Client: The target is a bacterial anti-sigma factor antagonist.

Target sequence: MAEELGYREEHTGGSVDIYLAGELDIYSSEGFKEKLYNTADTTDVDLKIHCDNLRYIDSTGLGIFVGALKRVKGKNKNIILINLKDNLKKLFIITGLDKVFIIEE

Starting binder: SSYYSEGEKLRIVRILRRSPASTRRFARRLIRRILREMGARVSPELEAELARAAEVFLQMFVEYLKGRPDRELAARLDDIDAFLRDLIDLRLQ

Modelled complex:
Amino acid sequence: MAEELGYREEHTGGSVDIYLAGELDIYSSEGFKEKLYNTADTTDVDLKIHCDNLRYIDSTGLGIFVGALKRVKGKNKNIILINLKDNLKKLFIITGLDKVFIIEE
Amino acid sequence: SSYYSEGEKLRIVRILRRSPASTRRFARRLIRRILREMGARVSPELEAELARAAEVFLQMFVEYLKGRPDRELAARLDDIDAFLRDLIDLRLQ
Repeated sequence: MAEELGYREEHTGGSVDIYLAGELDIYSSEGFKEKLYNTADTTDVDLKIHCDNLRYIDSTGLGIFVGALKRVKGKNKNIILINLKDNLKKLFIITGLDKVFIIEE
Repeated sequence: SSYYSEGEKLRIVRILRRSPASTRRFARRLIRRILREMGARVSPELEAELARAAEVFLQMFVEYLKGRPDRELAARLDDIDAFLRDLIDLRLQ
């Protein structure tokens, strides 16, 4: 059995805060995609994705992040990635995703 | 729908699995093709950045599916193409 990705949302009025924990890969991606895209489609505020406990992301996961970004950009909003671990931040930089996502600490 | 015929997918997979240099050359060709199909003109700097992104993304799939049948990487090629088109759209905004 694949390990489940932790996913929790909080709605603060000014943003939607999403807290990820664990590993985002092909095995955890379907449930994550469903939740994230539903939120991206139904909200009119920025998404803040808290990555403090996100240990791993593969190319499938990166694709899901990009798909979510396309959705919120259609509403003139952004996705802010908070506290990416150093190895994941480097991955966003080498793929050029740091130029389309907002990356904060 | 599919950006590639089945014969094309298998040829591409063999290129991607041959060497990192083969993947880099394919990534450059892929970005130029997608930009042409989108009717997009970009600076040489941005084109190089997009090609590097494509190379990294392709290499991630090659490594993730290392040792798996060629058909599994082939099945991901349309998703890779769609990702790159989305990235280009976002960079052109």

Consultant: All structures and binding changes here are computed predictions, with no measurement to confirm them.

Client: The first trial is Arg52→Lys/Arg91→Glu in the binder. What happens?

Consultant: The modelled interface deteriorates sharply. In the starting design, our incumbent, Arg52 on helix 3 grazes target Ile94, while Arg91 on helix 4 rests against target Lys99 and Val100. Glutamate might seem a better neighbour for lysine, yet the variant has no reliable bound position, and neither swap can be blamed alone.

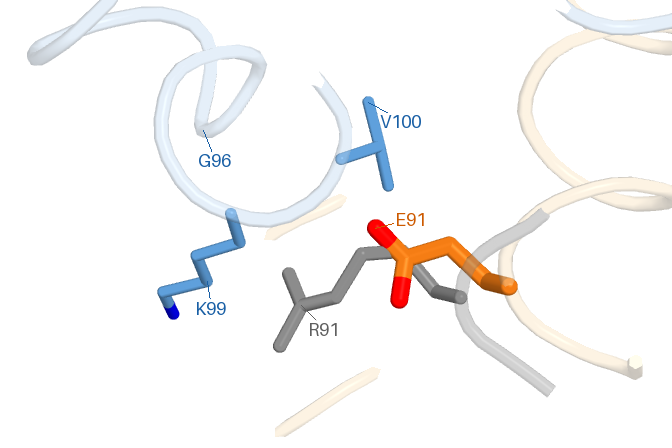
Binder Arg91→Glu, with the old side chain gray, the new one orange, and target Gly96, Lys99 and Val100 blue. These views use one predicted model apiece and draw its polar contacts as dashes; a bond that most other predictions lack is treated as absent in the text.

Client: What about Leu87→Asn?

Consultant: It is predicted to impair binding. Leu87, on helix 4, lightly brushes target Thr95 and Leu97. Asparagine sits more firmly against Leu97, and binder Tyr64 and Phe83 gain contacts, but binder Val56 loses target Thr95. A polar amide probably pays a price for leaving water in this greasy spot.

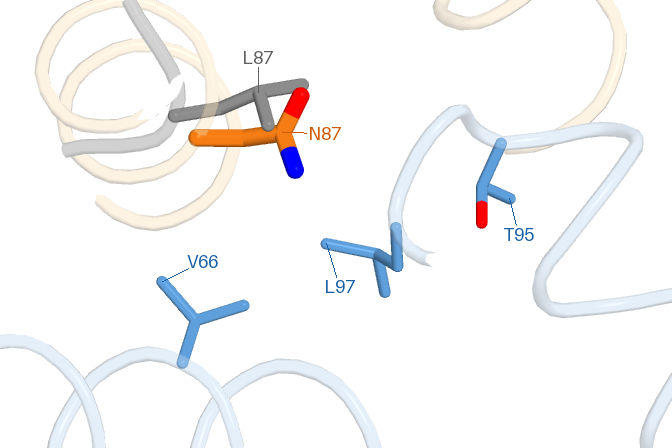
Binder Leu87→Asn beside target Val66, Thr95 and Leu97.

Client: And Arg52→His/Asp89→Asn?

Consultant: Predicted binding is badly impaired. Histidine skims target Ile94 much as arginine does. On helix 4, however, Asn89 gives up the salt bridge to target Lys70, and binder Phe83 and Leu90 shed some packing. The missing charge is the likelier cause, though the swaps are not separated.

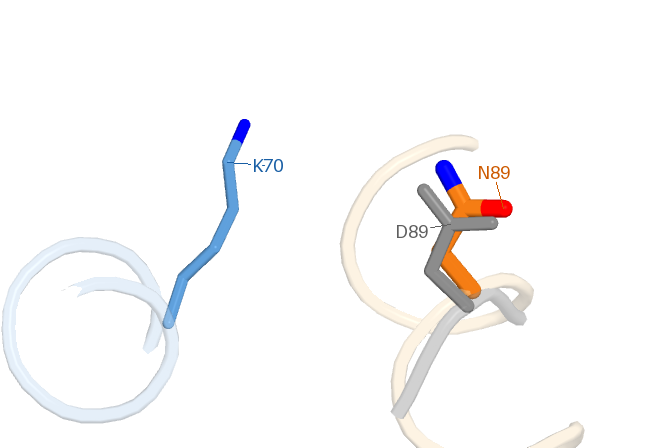
Binder Asp89→Asn with target Lys70.

Client: How does Glu49→Ile/Phe61→His fare?

Consultant: The modelled interface deteriorates. Both positions lie on helix 3. His61 keeps phenylalanine's contact with target Ser59 and adds a hydrogen bond, but Ile49 cannot replace the salt bridge from Glu49 to target Lys99. That loss may outweigh the new bond.

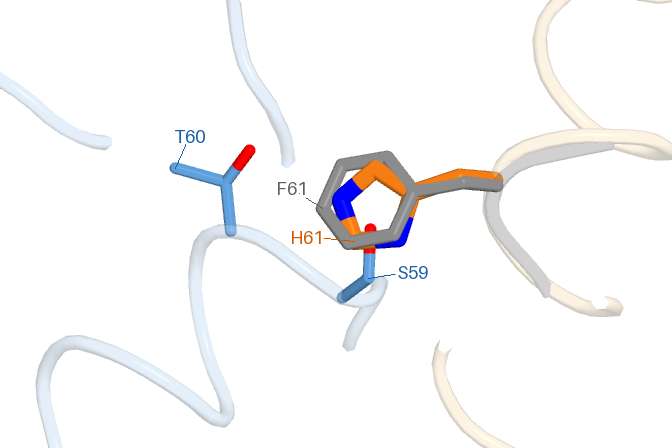
Binder Phe61→His near target Ser59 and Thr60.

Client: What comes of Ala53→Arg/Asp86→Asn?

Consultant: A large deterioration of the modelled interface. In the incumbent, Ala53 on helix 3 nestles against target Thr95, and Asp86 on helix 4 touches target Val66 and forms a salt bridge with Lys70. The variant cannot be placed with confidence, so crowding from arginine and loss of the acid are only plausible explanations.

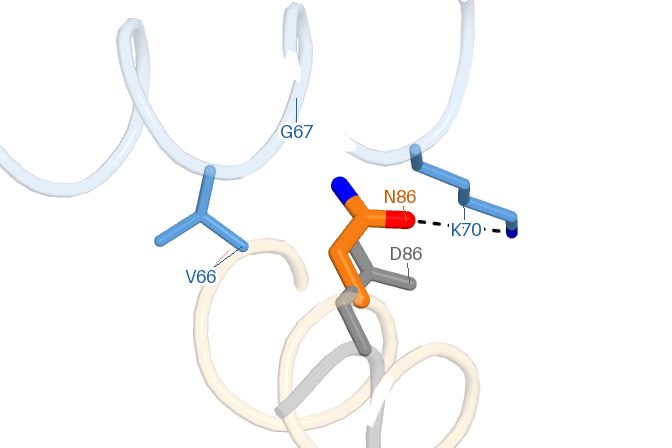
Binder Asp86→Asn alongside target Val66, Gly67 and Lys70.

Client: Next is Phe57→Trp/Leu90→Tyr.

Consultant: This pair is predicted to impair binding severely. Phe57 on helix 3 lies against target Ser59, while Leu90 on helix 4 fits among target Leu69, Lys70, Lys73 and Val100. Both replacements are larger and either might overfill its site, but no dependable complex emerges to show it.

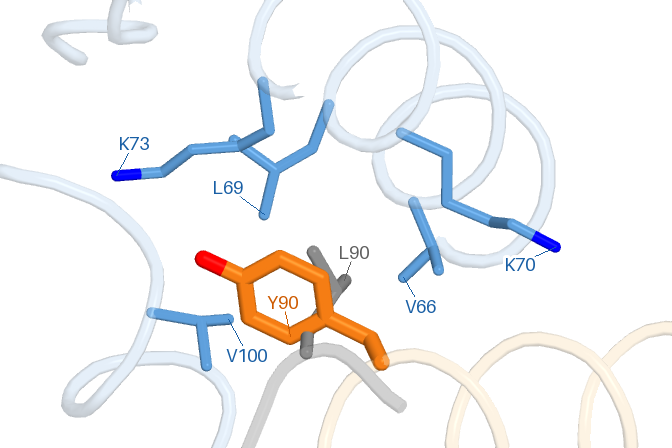
Binder Leu90→Tyr among target Val66, Leu69, Lys70, Lys73 and Val100.

Client: And the combination Arg76→Asp/Leu90→Tyr?

Consultant: Again the modelled interface deteriorates greatly, with no trustworthy arrangement. Arg76 on helix 4 hydrogen-bonds to target Thr60 in the incumbent, which a short aspartate may be unable to reach. Tyr90 is common to this trial and the previous one, making it a suspect without isolating it.

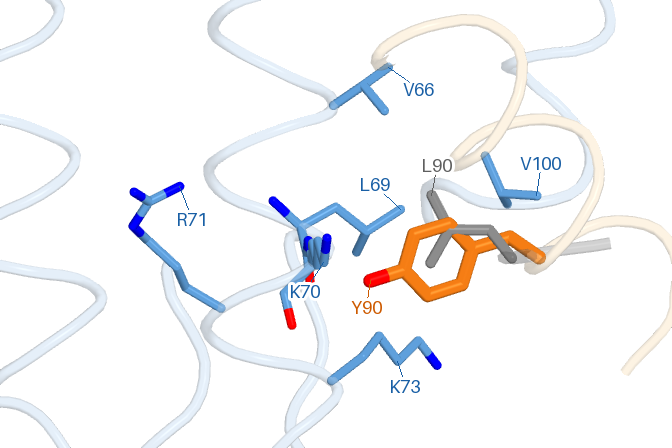
Binder Leu90→Tyr with target Leu69, Lys70, Arg71, Lys73 and Val100.

Client: What does Asp86→Glu do alone?

Consultant: It impairs predicted binding. Glutamate still touches target Lys70 but loses the salt bridge and the contact with target Val66. Binder Arg76 also lets go of target Thr60, and binder Phe83 of target Leu97. The charge is unchanged, so the extra methylene apparently misplaces the acid.

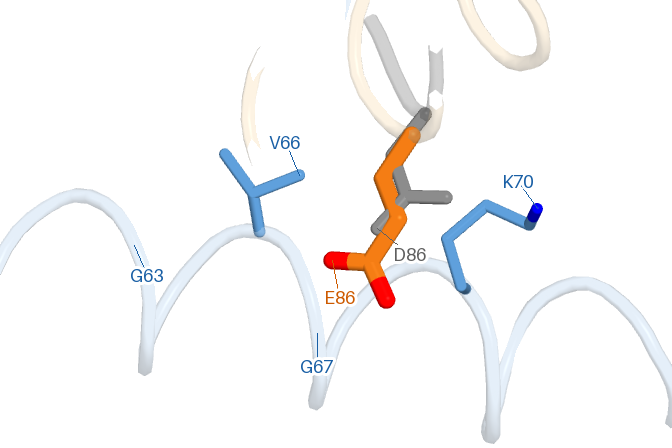
Binder Asp86→Glu beside target Gly63, Val66, Gly67 and Lys70.

Client: How about Glu49→Tyr?

Consultant: The modelled interface deteriorates steeply, leaving the binder's position uncertain. A neutral ring cannot reproduce glutamate's salt bridge to target Lys99. Together with the isoleucine variant, this suggests the acid matters, and tyrosine's bulk may add a penalty.

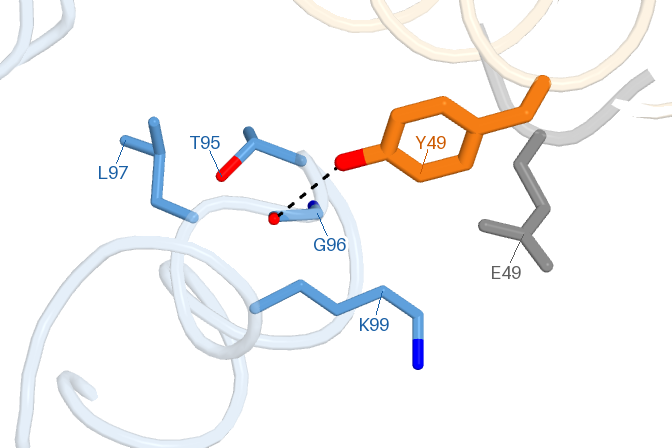
Binder Glu49→Tyr near target Thr95, Gly96, Leu97 and Lys99.

Client: And Arg91→Lys?

Consultant: It is predicted to impair binding heavily. Arginine lies against target Lys99 and Val100 despite the nearby like charge, whereas lysine only grazes them and Gly96. Binder Val56, Arg76 and Phe83 lose contacts too. Arginine's broad, flat end seems to supply packing that a slimmer cation cannot.

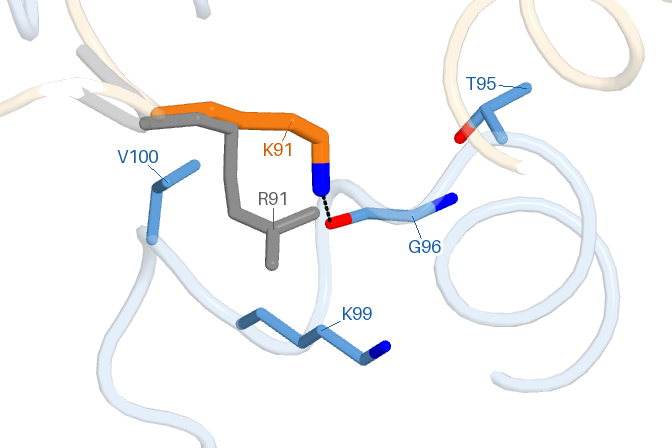
Binder Arg91→Lys with target Thr95, Gly96, Lys99 and Val100.

Client: What about Arg91→Tyr?

Consultant: The modelled interface deteriorates, though less than with lysine. Tyrosine stays against target Lys99 and Val100 and hydrogen-bonds to the backbone of Gly96, while binder Phe83 loses target Leu97. A flat ring may partly stand in for arginine, but these contacts do not fully explain the shortfall.

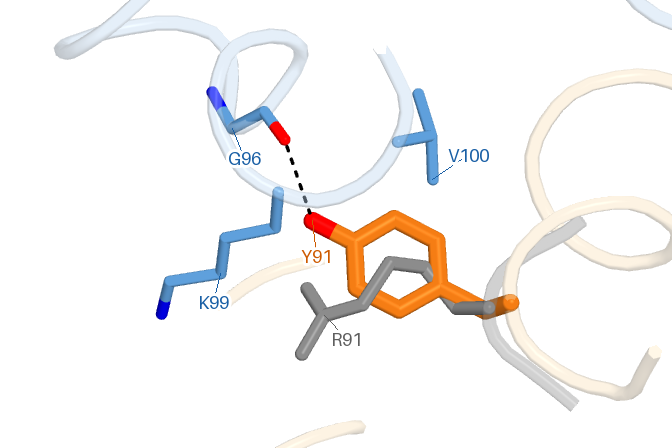
Binder Arg91→Tyr next to target Gly96, Lys99 and Val100.

Client: What follows from Tyr64→Arg/Leu87→Asp?

Consultant: Predicted binding is greatly impaired. On helix 3, Arg64 trades tyrosine's contact with target Ile26 for one with Tyr27 and a salt bridge to Asp25. Binder Asp87 scarcely reaches target Val66 and Leu97. The binder shifts, and its Arg76, Phe83 and Leu90 lose contacts. As with Asn87, polarity in a hydrophobic patch is a likely contributor.

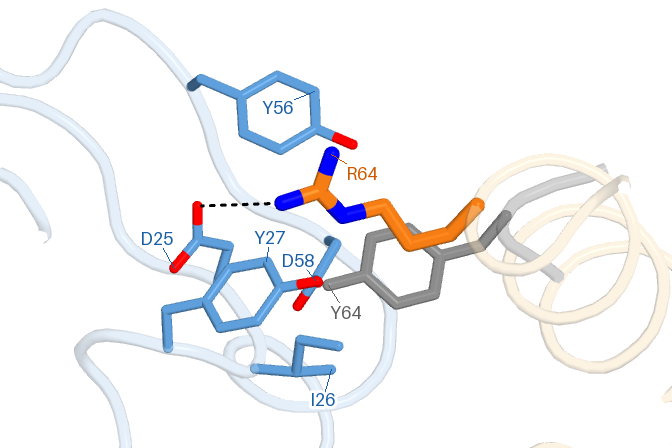
Binder Tyr64→Arg among target Asp25, Ile26, Tyr27, Tyr56 and Asp58.

Client: How does Phe57→Ala fare?

Consultant: The modelled interface improves greatly, and this variant becomes the incumbent. Where the ring leans on target Ser59, Ala57 makes a backbone hydrogen bond to it. Binder Phe61 gains target Thr60, binder Tyr64 gains target Tyr27, and binder Phe83 gains target Leu62, although binder Arg76 loses its hydrogen bond. Removing the ring probably lets the surrounding helices seat more closely.

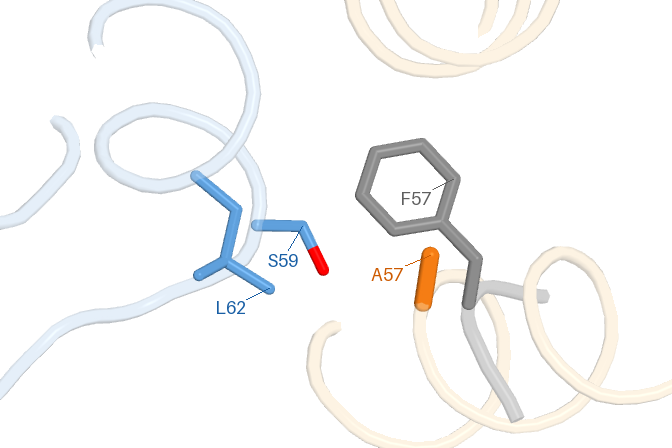
Binder Phe57→Ala beside target Ser59 and Leu62.

Client: With Ala57 carried forward, what does Phe83→Met/Asp89→Gly do?

Consultant: It is predicted to impair binding. Met83 on helix 4 covers target Leu62, Gly63 and Val66 as phenylalanine does, and binder Leu87 gains target Leu97. Gly89, however, abandons target Lys70. The lost salt bridge and glycine's tendency to loosen helices are plausible causes, though methionine may contribute.

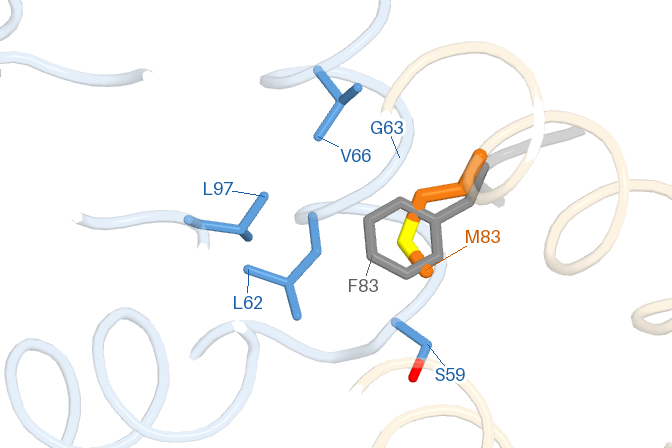
Binder Phe83→Met with target Ser59, Leu62, Gly63, Val66 and Leu97.

Client: And Ala53→Thr/Asp86→Gln?

Consultant: The modelled interface deteriorates markedly. Thr53 keeps alanine's contact with target Thr95 and adds a hydrogen bond to its backbone, but Gln86 touches target Lys70 without a salt bridge. Binder Leu90 loses target Lys73, and binder Arg91 its packing against target Lys99 and Val100. This fits a role for Asp86 in anchoring helix 4, without clearing threonine.

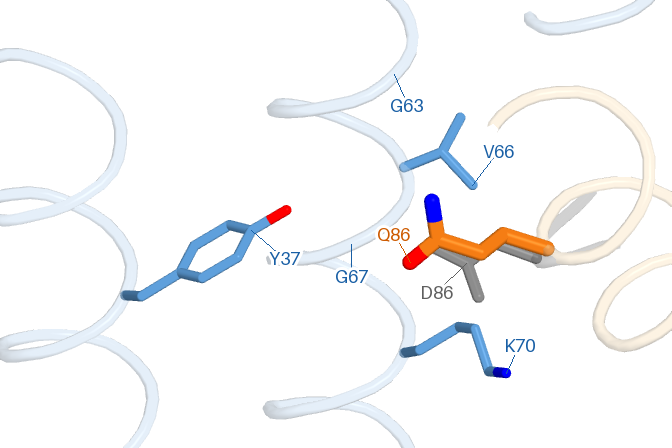
Binder Asp86→Gln near target Tyr37, Gly63, Val66, Gly67 and Lys70.

Client: What about Asp89→Glu?

Consultant: Predicted binding is essentially unchanged, so the incumbent stays. Either acid rests against target Lys70 and forms the salt bridge. Binder position 89 appears to tolerate extra length that position 86 does not.

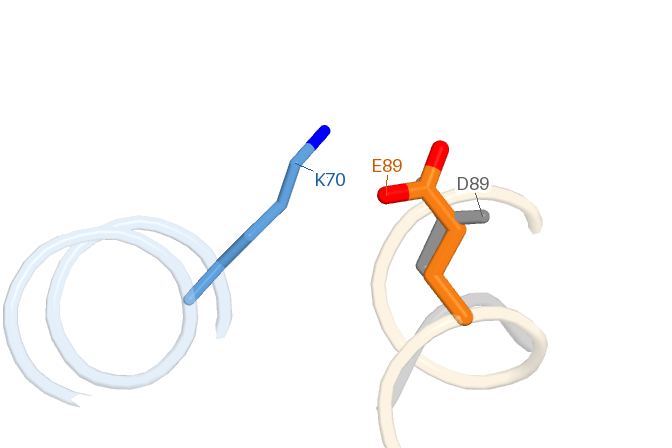
Binder Asp89→Glu beside target Lys70.

Client: What happens with Met60→Asp is still open, but this trial is Arg76→Glu/Leu90→His.

Consultant: That pair is predicted to impair binding drastically. In the incumbent, Arg76 now lies against target Ile26, and binder Leu90 against target Leu69, Lys70 and Lys73. The variant finds no convincing placement. Polar histidine may suit the leucine and the lysines' hydrocarbon stems poorly, but the charge reversal could also matter.

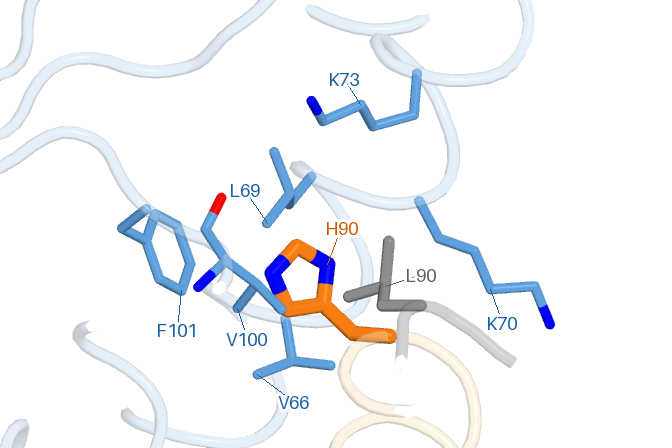
Binder Leu90→His, laid onto the earlier design's pose, with target Val66, Leu69, Lys70, Lys73, Val100 and Phe101.

Client: And Met60→Asp/Tyr64→Ile?

Consultant: The modelled interface holds about level, and the incumbent remains. On helix 3, Met60 contacts target Asp58 and Leu91; aspartate instead hydrogen-bonds to target Ser59, close to the like charge of Asp58. Binder Ile64 touches Asp58, giving up tyrosine's hydrogen bond to target Asp25 and its contacts with Ile26, Tyr27 and Tyr56. Binder Ala57 also loses its hydrogen bond. The new polar bonds may offset these losses.

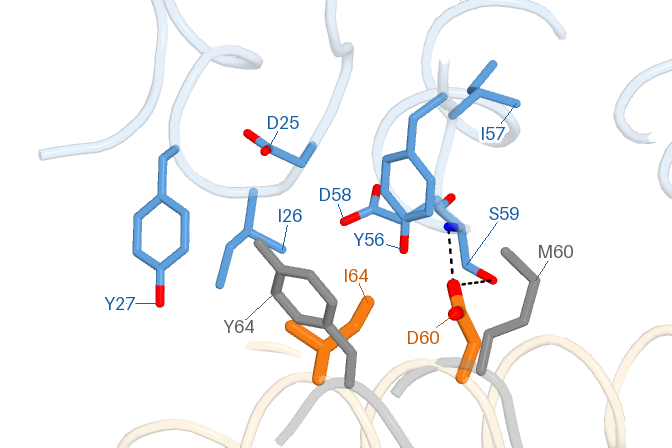
Binder Met60→Asp/Tyr64→Ile among target Asp25, Ile26, Tyr27, Tyr56, Asp58 and Ser59.

Client: How about Phe61→Leu/Ala82→Gln?

Consultant: It is predicted to improve binding and becomes the incumbent. Phe61 contacts target Ile26, Ser59 and Thr60, whereas leucine merely brushes Ser59. Position 82 on helix 4 has no lasting target contact before or after. Binder Met60 gains target Leu62, and binder Leu87 gains target Leu97. Less bulk may again allow closer seating, but neither swap can take the credit alone.

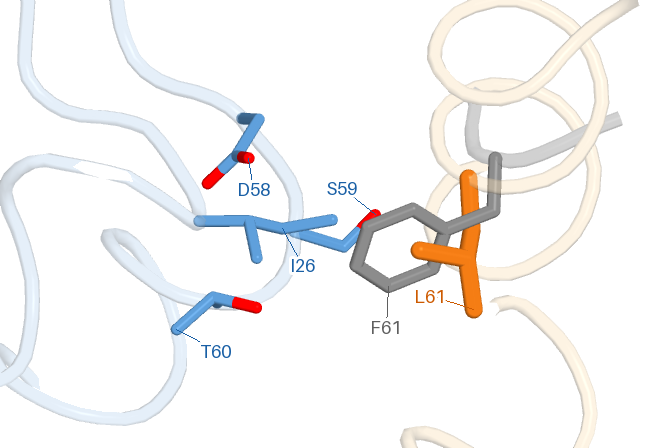
Binder Phe61→Leu near target Ile26, Asp58, Ser59 and Thr60.

Client: Which design is best overall?

Consultant: The one carrying Phe57→Ala/Phe61→Leu/Ala82→Gln. Its interface is confidently modelled, and its predicted binding is greatly improved over the start.

Final binder: SSYYSEGEKLRIVRILRRSPASTRRFARRLIRRILREMGARVSPELEAELARAAEVALQMLVEYLKGRPDRELAARLDDIDQFLRDLIDLRLQ

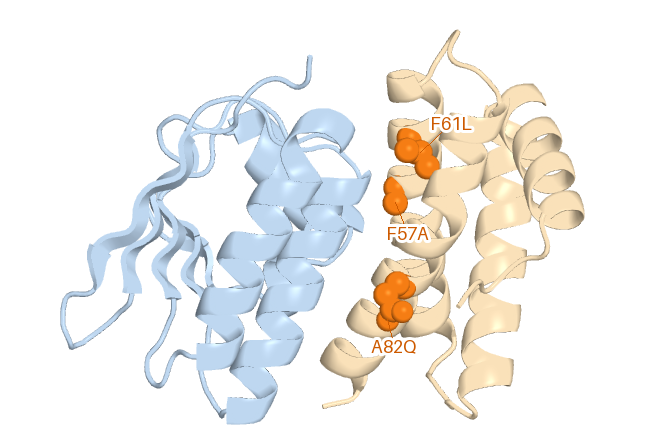
The final complex, with the target pale blue, the binder pale orange and the side chains changed by Phe57→Ala/Phe61→Leu/Ala82→Gln as orange spheres.

Client: So what does this target want from a binder?

Consultant: On binder helix 4, the predictions favor hydrophobic side chains flanked by acids. Phe83 covers target Leu62, Gly63 and Val66; Leu87 meets target Leu97; and Leu90 fits against target Leu69, Lys70 and Lys73. Target Lys70 pairs with aspartate at binder position 86 and either acid at 89. Arginine is preferred at binder position 91, against target Lys99 and Val100.

On helix 3, they favor Glu49 for target Lys99, compact Ala53 and Val56 by target Thr95, and above all a small residue at 57, facing target Ser59. Leu61 is favored in company with Gln82. Binder Met60 reaches target Leu62 and Leu91, and binder Tyr64 the patch around target Ile26, though an aspartate and isoleucine pair does about as well.

The predictions argue against polar groups at binder position 87, lengthening Asp86, and treating lysine as interchangeable with Arg91. Mostly on the evidence of paired swaps, they also discourage neutralizing the acids at 49, 86 and 89, enlarging Ala53, or putting a ring at 90.